A nanobody against the endoribonuclease YoeB: questions about its interface

Target, the bacterial endoribonuclease YoeB: MGYKLKFSKYALKDAKRLEECGLDKKAKEILKILKENPYQNPPPYEKLKGNLRGKLSRRINIQHRIIYEVLDEEKIVKIYRMWTHYK
Binder, the starting nanobody: QVQLQESGGGLVQAGGSLRLSCAASGYTGSILVMGWYRQAPGKEREFVAAIDSGGDTMYADSVKGRFTISRDNAKNTVYLQMNSLKPEDTAVYYCAAFTMSPSIRFYWGQGTQVTVSS

Predicted complex (target, then binder):
Amino acid sequence: MGYKLKFSKYALKDAKRLEECGLDKKAKEILKILKENPYQNPPPYEKLKGNLRGKLSRRINIQHRIIYEVLDEEKIVKIYRMWTHYK
Amino acid sequence: QVQLQESGGGLVQAGGSLRLSCAASGYTGSILVMGWYRQAPGKEREFVAAIDSGGDTMYADSVKGRFTISRDNAKNTVYLQMNSLKPEDTAVYYCAAFTMSPSIRFYWGQGTQVTVSS
């Protein structure tokens, strides 16, 4: 079961920051999980609420998260953000 | 490891059109997204448009309906068709390529000047 990753314009900007800070390896590990099974647990993920309802979150570290949405029928994971705390 | 060559910039009258091209070479199989950013004098580099390996496109709100990004997979080349140009579109336009392997990284071209006169 495989998914295609789609990156938002904001996620592309976040990826630039991750490269600058040396966090690219950890982020890459999480993105690989999302390509294979975005619901894999462990590691755990959170379902977001409020204006981010329908999106999921996984930690890169204590500071940064990847925020994404799964389109199961299309087999697509949309990556919305990859930097810092987004609700 | 990825090299980007831009072309197509120049001077154009407001309301006119230009087409930018960016050819990628080197380790191109790792490119997930290609696109365009621009930087006007005194401003930060901003996102303009991008196209992913599956052909899906993204646009900044300021260019939607006027700019079209496309890709020729056989040539590893992306194009930015810029129509209905405005003076505020004046900037240096940079081609960018985003990779995830071997690492999360952006590659940038040298930039091409686009100047829109009123």
């Amino acid at each position: 079961m495989g998914y295609k990753l789609k990156f938002s314009k904001y996620a592309l900007k976040d990826a630039k920051r991750l490269e600058e800070c040396g966090l690219d390896k950890k982020a890459k590990e999480i993105l690989k999980i999302l390509k294979e099974n975005p619901y894999q647990n462990p590691p755990p993920y959170e379902k977001l609420k409020g204006n981010l309802r329908g999106k999921l979150s996984r930690r890169i570290n204590i500071q940064h998260r990847i925020i994404y949405e799964v389109l199961d029928e299309e087999k697509i994971v949309k990556i919305y953000r990859m930097w810092t705390h987004y609700k | 490891q990825v090299q980007l060559q831009e072309s197509g910039g120049g001077l154009v009258q407001a309301g006119g059109s230009l087409r930018l091209s960016c050819a990628a070479s080197g380790y191109t199989g790792s490119i997930l997204v290609m696109g365009w950013y621009r930087q006007a004098p005194g401003k930060e580099r901003e996102f303009v448009a991008a196209i992913d390996s599956g052909g899906d496109t993204m646009y900044a709100d300021s260019v939607k309906g006027r700019f079209t990004i496309s890709r020729d997979n056989a040539k590893n080349t992306v194009y930015l068709q810029m129509n209905s140009l405005k003076p505020e579109d004046t900037a240096v336009y940079y081609c960018a390529a985003f990779t995830m392997s071997p690492s999360i990284r952006f590659y940038w071209g040298q930039g091409t000047q686009v100047t829109v006169s009123s």

YoeB is the toxin half of a bacterial toxin-antitoxin pair and cuts messenger RNA. The binder is a nanobody, a single antibody domain, and its residues are numbered straight along the chain shown. Every structure and every gain, loss or tie described here is a computed estimate, not a laboratory measurement.

What does the nanobody face? On the target, a strand running through K4, L5, K6 and F7 lies beside helices that carry L12, A15, K16, E19, D24, A27, K28, L31 and K35. The surface mixes greasy patches with many lysines, and E19 and D24 are its few acidic spots. In the starting model, the binder's D52 and D56 form salt bridges with target K6. Its L32, V33, M58 and F98 cover target F7 and L12. Further along the third loop, M100 and I104 reach target L31, while F106 sits on A15 and K16. Each design below changes one or two binder residues of the reference, meaning the best design so far.

1. Could you tell me whether D56Q loses or gains affinity relative to the reference, here the starting nanobody? D56 lies in the binder's second loop, where its negative charge pairs with target K6. The design is predicted to lose affinity, so the reference stays. The model gives no trustworthy placement for Q56, so its new contacts are unknown. A likely reason is charge: glutamine is polar but neutral, and it cannot form a salt bridge with a lysine.

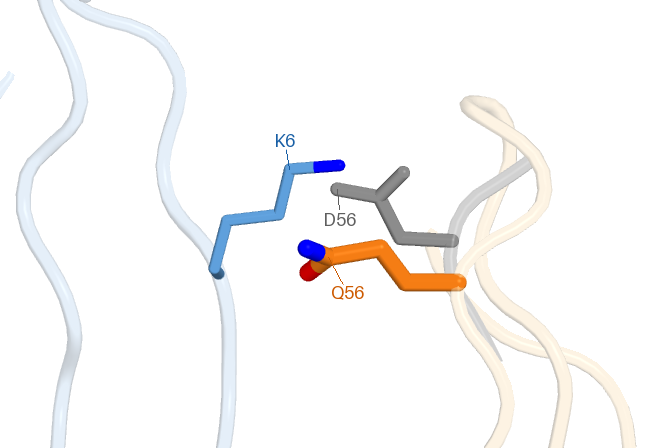
Close-up of D56Q near target K6, with the old side chain in gray, the new one in orange and the target in blue. These views use one predicted model apiece and draw its polar contacts as dashes; the discussion ignores those that don't recur across predictions.

2. What is the impact of V33I on binding strength? V33 sits in the first loop of the binder and rests against target L12. The swap keeps the side chain greasy and adds one carbon. Predicted binding strength decreases, and the reference is unchanged. The position of I33 is not modelled with confidence. Perhaps the space beside L12 is already well filled by valine, so that a slightly larger side chain crowds it.

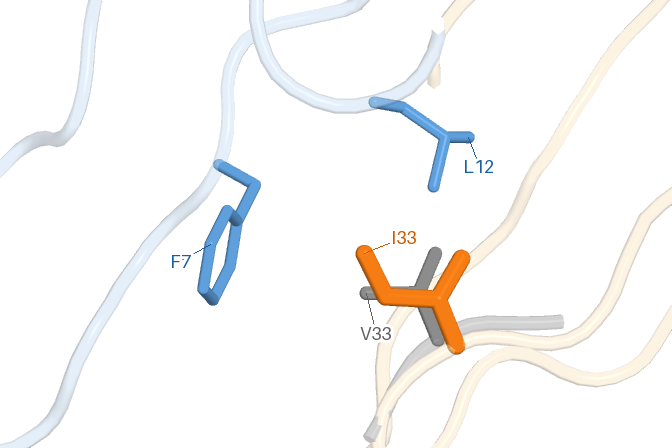
Close-up of V33I with target residues F7 and L12.

3. Is there any binding benefit from F98I? F98, in the third loop, lies over target F7, L12 and A15, a thoroughly greasy patch. Isoleucine is greasy too, but it is smaller, has no ring and branches close to the backbone. None is predicted; the swap is a liability, and the reference holds. No reliable pose shows where I98 goes. The likely trouble is shape rather than polarity, since a branched side chain may fill this patch less well.

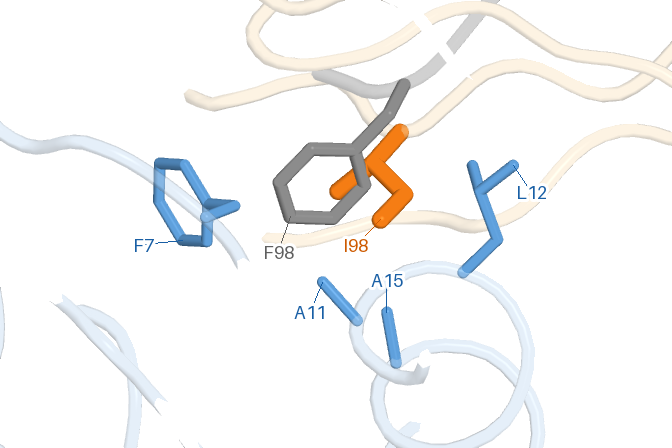
Close-up of F98I with target residues F7, A11, L12 and A15.

4. Does the pair A50E/F106L lose or gain affinity against the reference? A50, in the second loop, only grazes target L12. F106, at the end of the third loop, covers target A15 and K16, and its backbone hydrogen-bonds to E19. The pair is predicted to lose affinity and is not carried forward. Neither new residue has a dependable modelled position. The glutamate may bring an unwelcome charge close to greasy L12, and leucine offers less surface than phenylalanine, but the two swaps are not separated here.

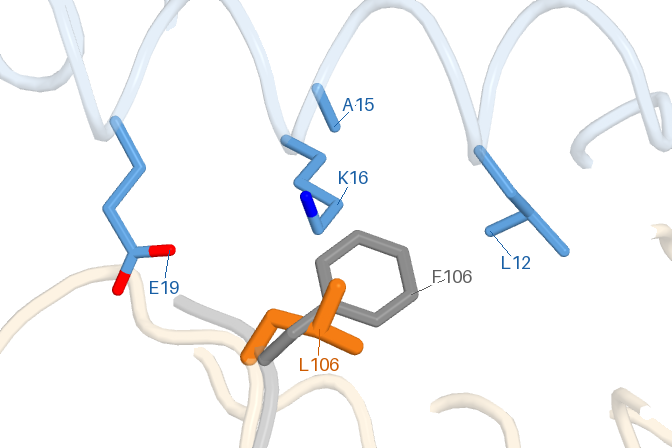
Close-up of F106L, laid onto the earlier design's pose, with target residues L12, A15, K16 and E19.

5. How does G54D affect binding strength? G54 is in the second loop, between D52 and D56 in the sequence. With no side chain, it makes only slight contact with target K6. Predicted binding strength increases, and this design becomes the reference. The new D54 forms salt bridges with both K4 and K6 and also rests against K4. The probable reason is simple: a negative charge now sits where the target offers two positive ones.

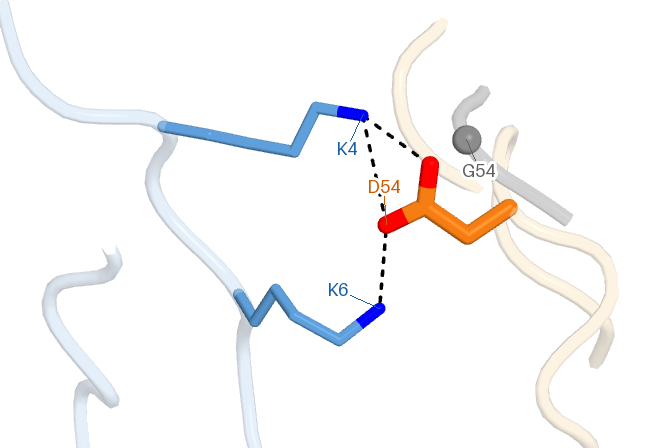
Close-up of G54D with target residues K4 and K6.

6. Any binding benefit from I104L? I104 is a third-loop residue that lies against target D24, A27, K28 and L31. Leucine has the same number of carbons but branches one step further from the backbone. Yes, a large predicted benefit, and the new reference carries L104 along with D54. L104 touches the same four target residues as before. The visible change is at its neighbor M100, which now lies against K28 and hydrogen-bonds to it through its backbone. Leucine's different shape may let the loop settle more closely, though that is only an inference.

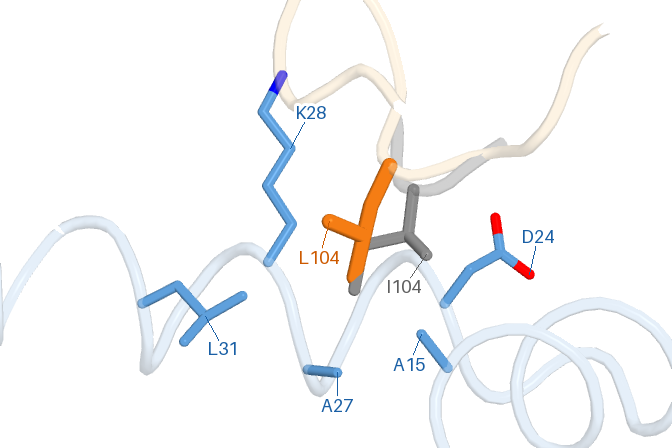
Close-up of I104L with target residues A15, D24, A27, K28 and L31.

7. Would R105Y lose or gain affinity relative to this reference? R105, next along the third loop, lies against target E19 and forms a salt bridge with it. Tyrosine is large enough to reach the same place but carries no charge. The design is predicted to lose affinity by a wide margin, so R105 stays. Y105 still rests against E19, but the salt bridge is gone. That suggests the positive charge matters more here than contact alone.

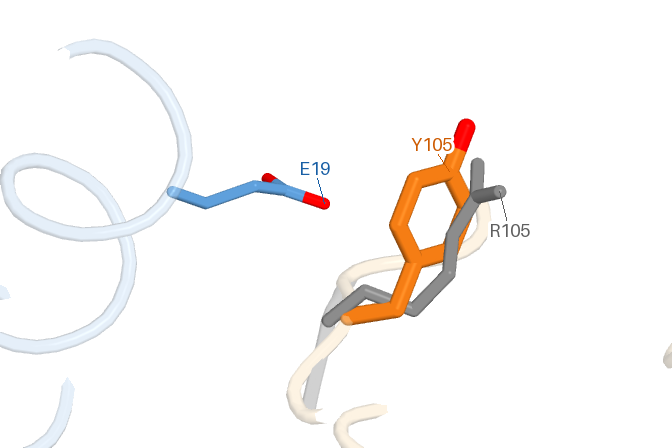
Close-up of R105Y with target residue E19.

8. What does S103T do to binding strength? S103 is a small polar residue in the third loop that makes only slight contact with target K28. Threonine keeps the hydroxyl group and adds a methyl. Predicted binding strength decreases, and the reference remains in place. T103 makes the same faint contact with K28. Elsewhere, the binder's F47 no longer reaches target K13. These small differences do not clearly explain the loss.

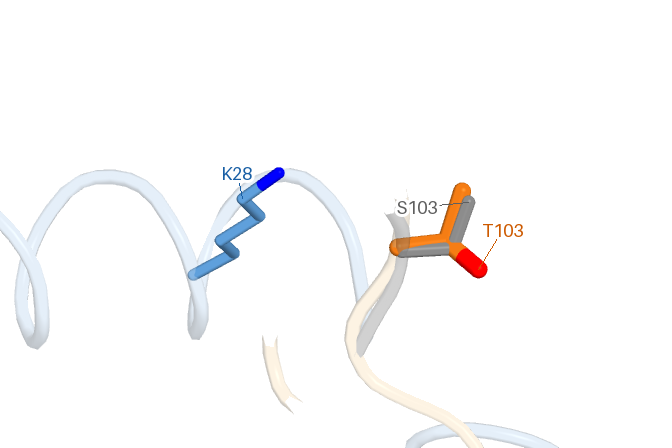
Close-up of S103T with target residue K28.

9. Is there any benefit to binding from D54F/R105P? In the reference, D54 holds salt bridges with target K4 and K6, while R105 pairs with E19. The double swap puts a greasy ring at one site and a rigid, uncharged proline at the other. None is predicted; it is a heavy liability, and the reference is kept. Neither F54 nor P105 can be placed with confidence. Both swaps remove a charge that faces an opposite charge on the target, which probably accounts for much of the loss, but the share of each is unknown.

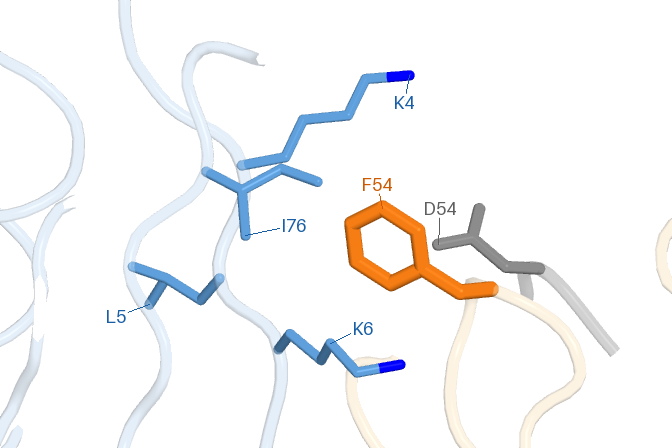
Close-up of D54F with target residues K4, L5, K6 and I76.

10. Does D52T/D56T lose or gain affinity against the reference? Both aspartates sit in the second loop, and both form salt bridges with target K6. The swaps leave D54 as the only acid of the three. A large loss of affinity is predicted, and neither swap is kept. The model does not fix either threonine reliably. Threonine is polar but uncharged, so it cannot replace a salt bridge to lysine. D56Q, tried alone, already points to a need for charge at 56; the part played by 52 is not isolated.

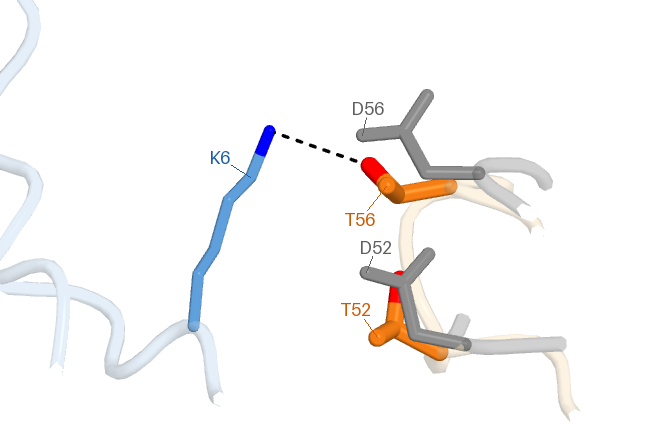
Close-up of D52T and D56T with target residue K6.

11. What is the effect of M100W/L104G on binding strength? M100 lies across target L5, K28, L31, K32 and K35, and its backbone hydrogen-bonds to K28. L104 covers D24, A27, K28 and L31. One swap brings in a bulky ring system, and the other removes a side chain altogether. Predicted binding strength decreases greatly, so the reference is retained. Neither new residue has a trustworthy position. Glycine leaves nothing to cover the greasy patch around A27 and L31, while tryptophan may be too large for methionine's place. The pair cannot say which swap costs more.

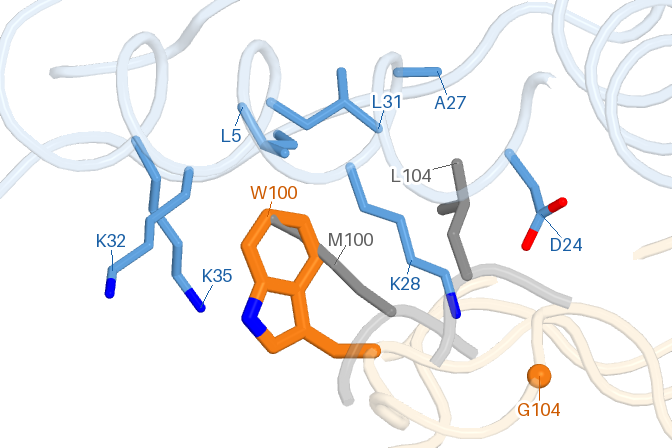
Close-up of M100W and L104G with target residues L5, D24, A27, K28, L31, K32 and K35.

12. Any binding benefit from S103G? This returns to the site that touches target K28 only lightly, and it removes the side chain entirely. No benefit and no harm are predicted, so the reference is not replaced. G103 still makes a faint contact with K28, and the neighboring L104 no longer rests against D24. Because the serine side chain contributes little in this model, its absence plausibly matters little.

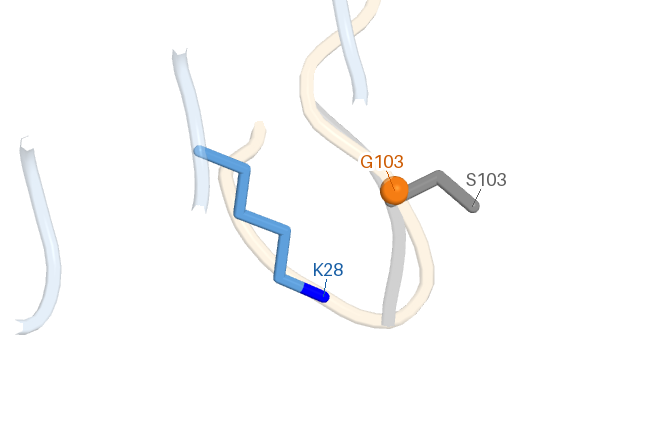
Close-up of S103G with target residue K28.

13. Does S103Q, a longer polar side chain at the same site, lose or gain affinity? The serine it replaces still has only its light contact with target K28. Neither gain nor loss is predicted, and the reference stands. Q103 reaches no further into the target than serine did. The binder's F47 loses its contact with K13, just as it does with S103T. Since that design is predicted to be worse and this one is not, the lost contact does not by itself explain the difference.

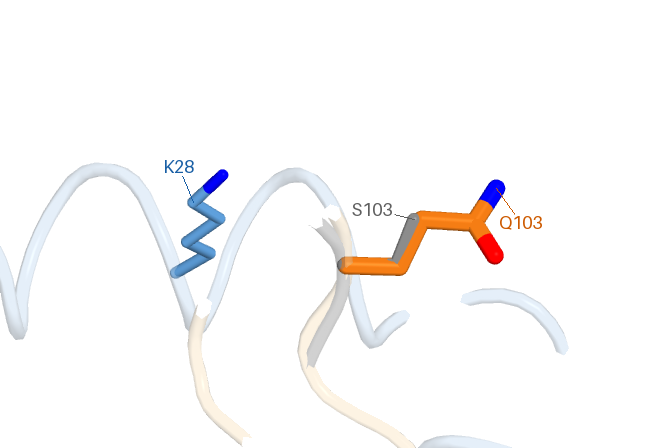
Close-up of S103Q with target residue K28.

14. How does M58Q change binding strength? M58, at the end of the second loop, lies against target S8, K9 and L12. Glutamine is of similar length but polar. Predicted binding strength decreases, and methionine is kept. The side chain of Q58 gains hydrogen bonds to the target backbone at F7 and K9 and still rests on S8 and K9, but it loses L12. The new polar contacts apparently do not make up for the lost greasy one.

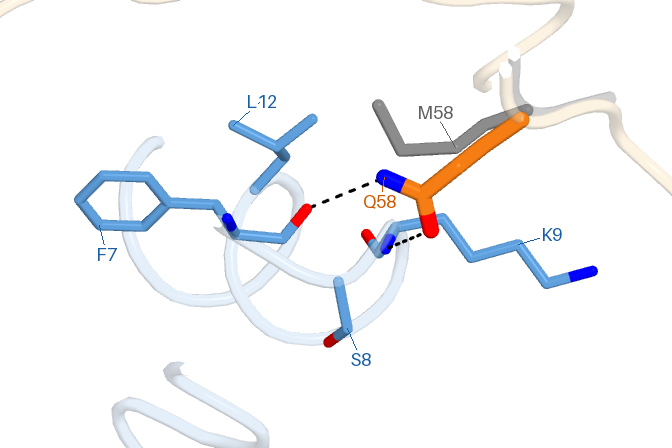
Close-up of M58Q with target residues F7, S8, K9 and L12.

15. Would L104K bring any binding benefit? L104 rests on target D24, A27, K28 and L31, so the swap puts a positive charge into a partly greasy site that holds both an acid and a lysine. None is predicted; it is a severe liability, and L104 stays. K104 keeps no lasting contact with the target. R105 shifts to form a salt bridge with D24 but comes close to the like charge of K28, while M100 loses its backbone hydrogen bond to K28 and its contact with K35. A charged side chain seems poorly suited to the greasy part of this site.

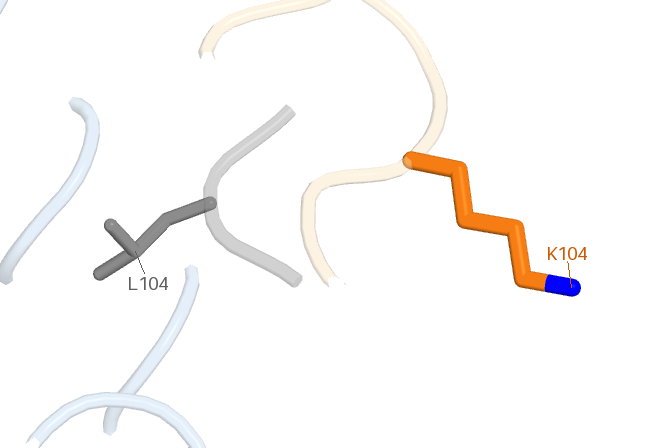
Close-up of L104K, with the old binder laid onto the new pose and no target residue close enough to be drawn.

16. Does F106W lose or gain affinity relative to the reference? F106 covers target L12, A15 and K16, and its backbone hydrogen-bonds to E19. Tryptophan is a larger aromatic residue that can also hydrogen-bond through its side chain. Neither gain nor loss is predicted, so phenylalanine remains. W106 rests on L12 and K16 and its side chain hydrogen-bonds to the backbone of L12, but it gives up A15 and the bond to E19. Contacts from L32 to F7 and from the M100 backbone to K28 also disappear. The gains and losses may simply offset each other.

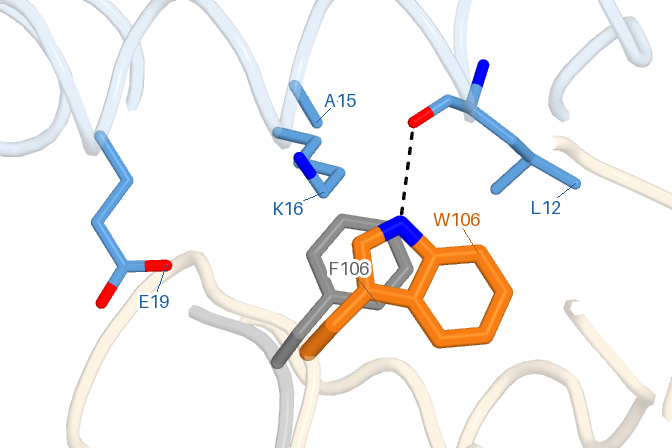
Close-up of F106W with target residues L12, A15, K16 and E19.

17. What is the impact of F98L/P102S on binding strength? F98 covers target F7, L12 and A15, and the backbone of P102 hydrogen-bonds to K28. Leucine is smaller than phenylalanine but still greasy; serine is polar and less rigid than proline. Predicted binding strength increases, and this design becomes the reference. L98 keeps F7 and A15 but loses L12, and S102 only skims K25 and K28. Nearby, the S101 backbone now hydrogen-bonds to K28, and S103 hydrogen-bonds to D24 and rests against it. M100 gives up its backbone bond to K28 and its contacts with K32 and K35. A more flexible loop may allow this rearrangement, but the two swaps are not tested apart.

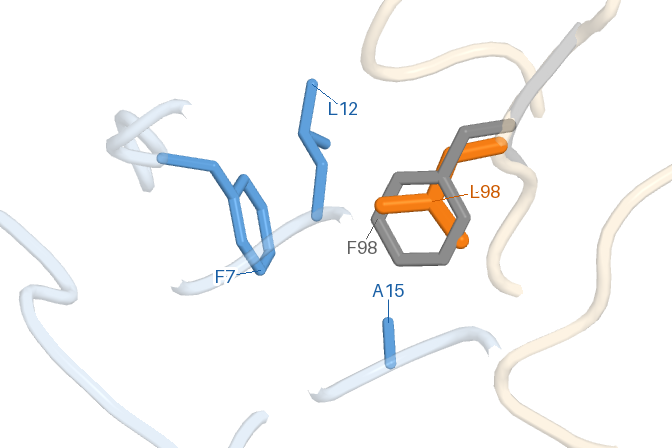
Close-up of F98L with target residues F7, L12 and A15.

Which design ends up best? It is this last one, which carries G54D, I104L, F98L and P102S and is predicted to bind far more strongly than the starting nanobody.

Best design: QVQLQESGGGLVQAGGSLRLSCAASGYTGSILVMGWYRQAPGKEREFVAAIDSDGDTMYADSVKGRFTISRDNAKNTVYLQMNSLKPEDTAVYYCAALTMSSSLRFYWGQGTQVTVSS

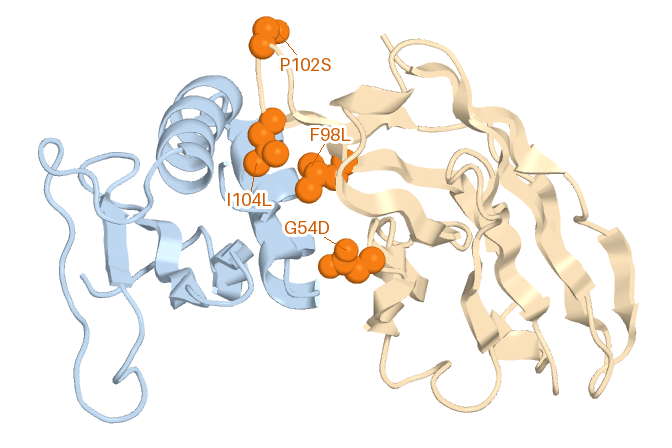
The whole final complex, with the target in pale blue, the binder in pale orange and the side chains that differ from the start shown as orange spheres.

So what does this target want from a binder? The predictions favor matching its charges first. Around target K4 and K6, they favor acids in the second loop. D54 earns its place as a single swap, and D56 loses ground when made neutral. D52 probably helps too, though it is tested only together with D56. Facing E19, position 105 favors a positive charge: tyrosine keeps the contact there and still fares far worse.

What belongs on the greasy patches? Near L12, the predictions favor valine at 33 and methionine at 58 over the alternatives tried. At 98, isoleucine fares worse, while leucine is part of a successful pair, so its own value is unproven. At 104, beside A27 and L31, leucine is strongly favored over isoleucine, and lysine is a poor choice. Position 106 accepts either phenylalanine or tryptophan; leucine there is tried only alongside A50E, in a pair that loses. M100 makes broad contacts, but no design tests it alone.

Where is there room to vary? Position 103 tolerates glycine and glutamine but not threonine, for reasons the contacts do not show. Those tests come before S103 gains its hydrogen bond to D24, so the same freedom may not hold in the final design.

What is best avoided? The predictions argue against neutralizing the acids that face K4 and K6, removing the positive charge that faces E19, or putting a charge where leucine covers A27 and L31. They also caution that a new hydrogen bond may not repay a lost greasy contact, as M58Q suggests.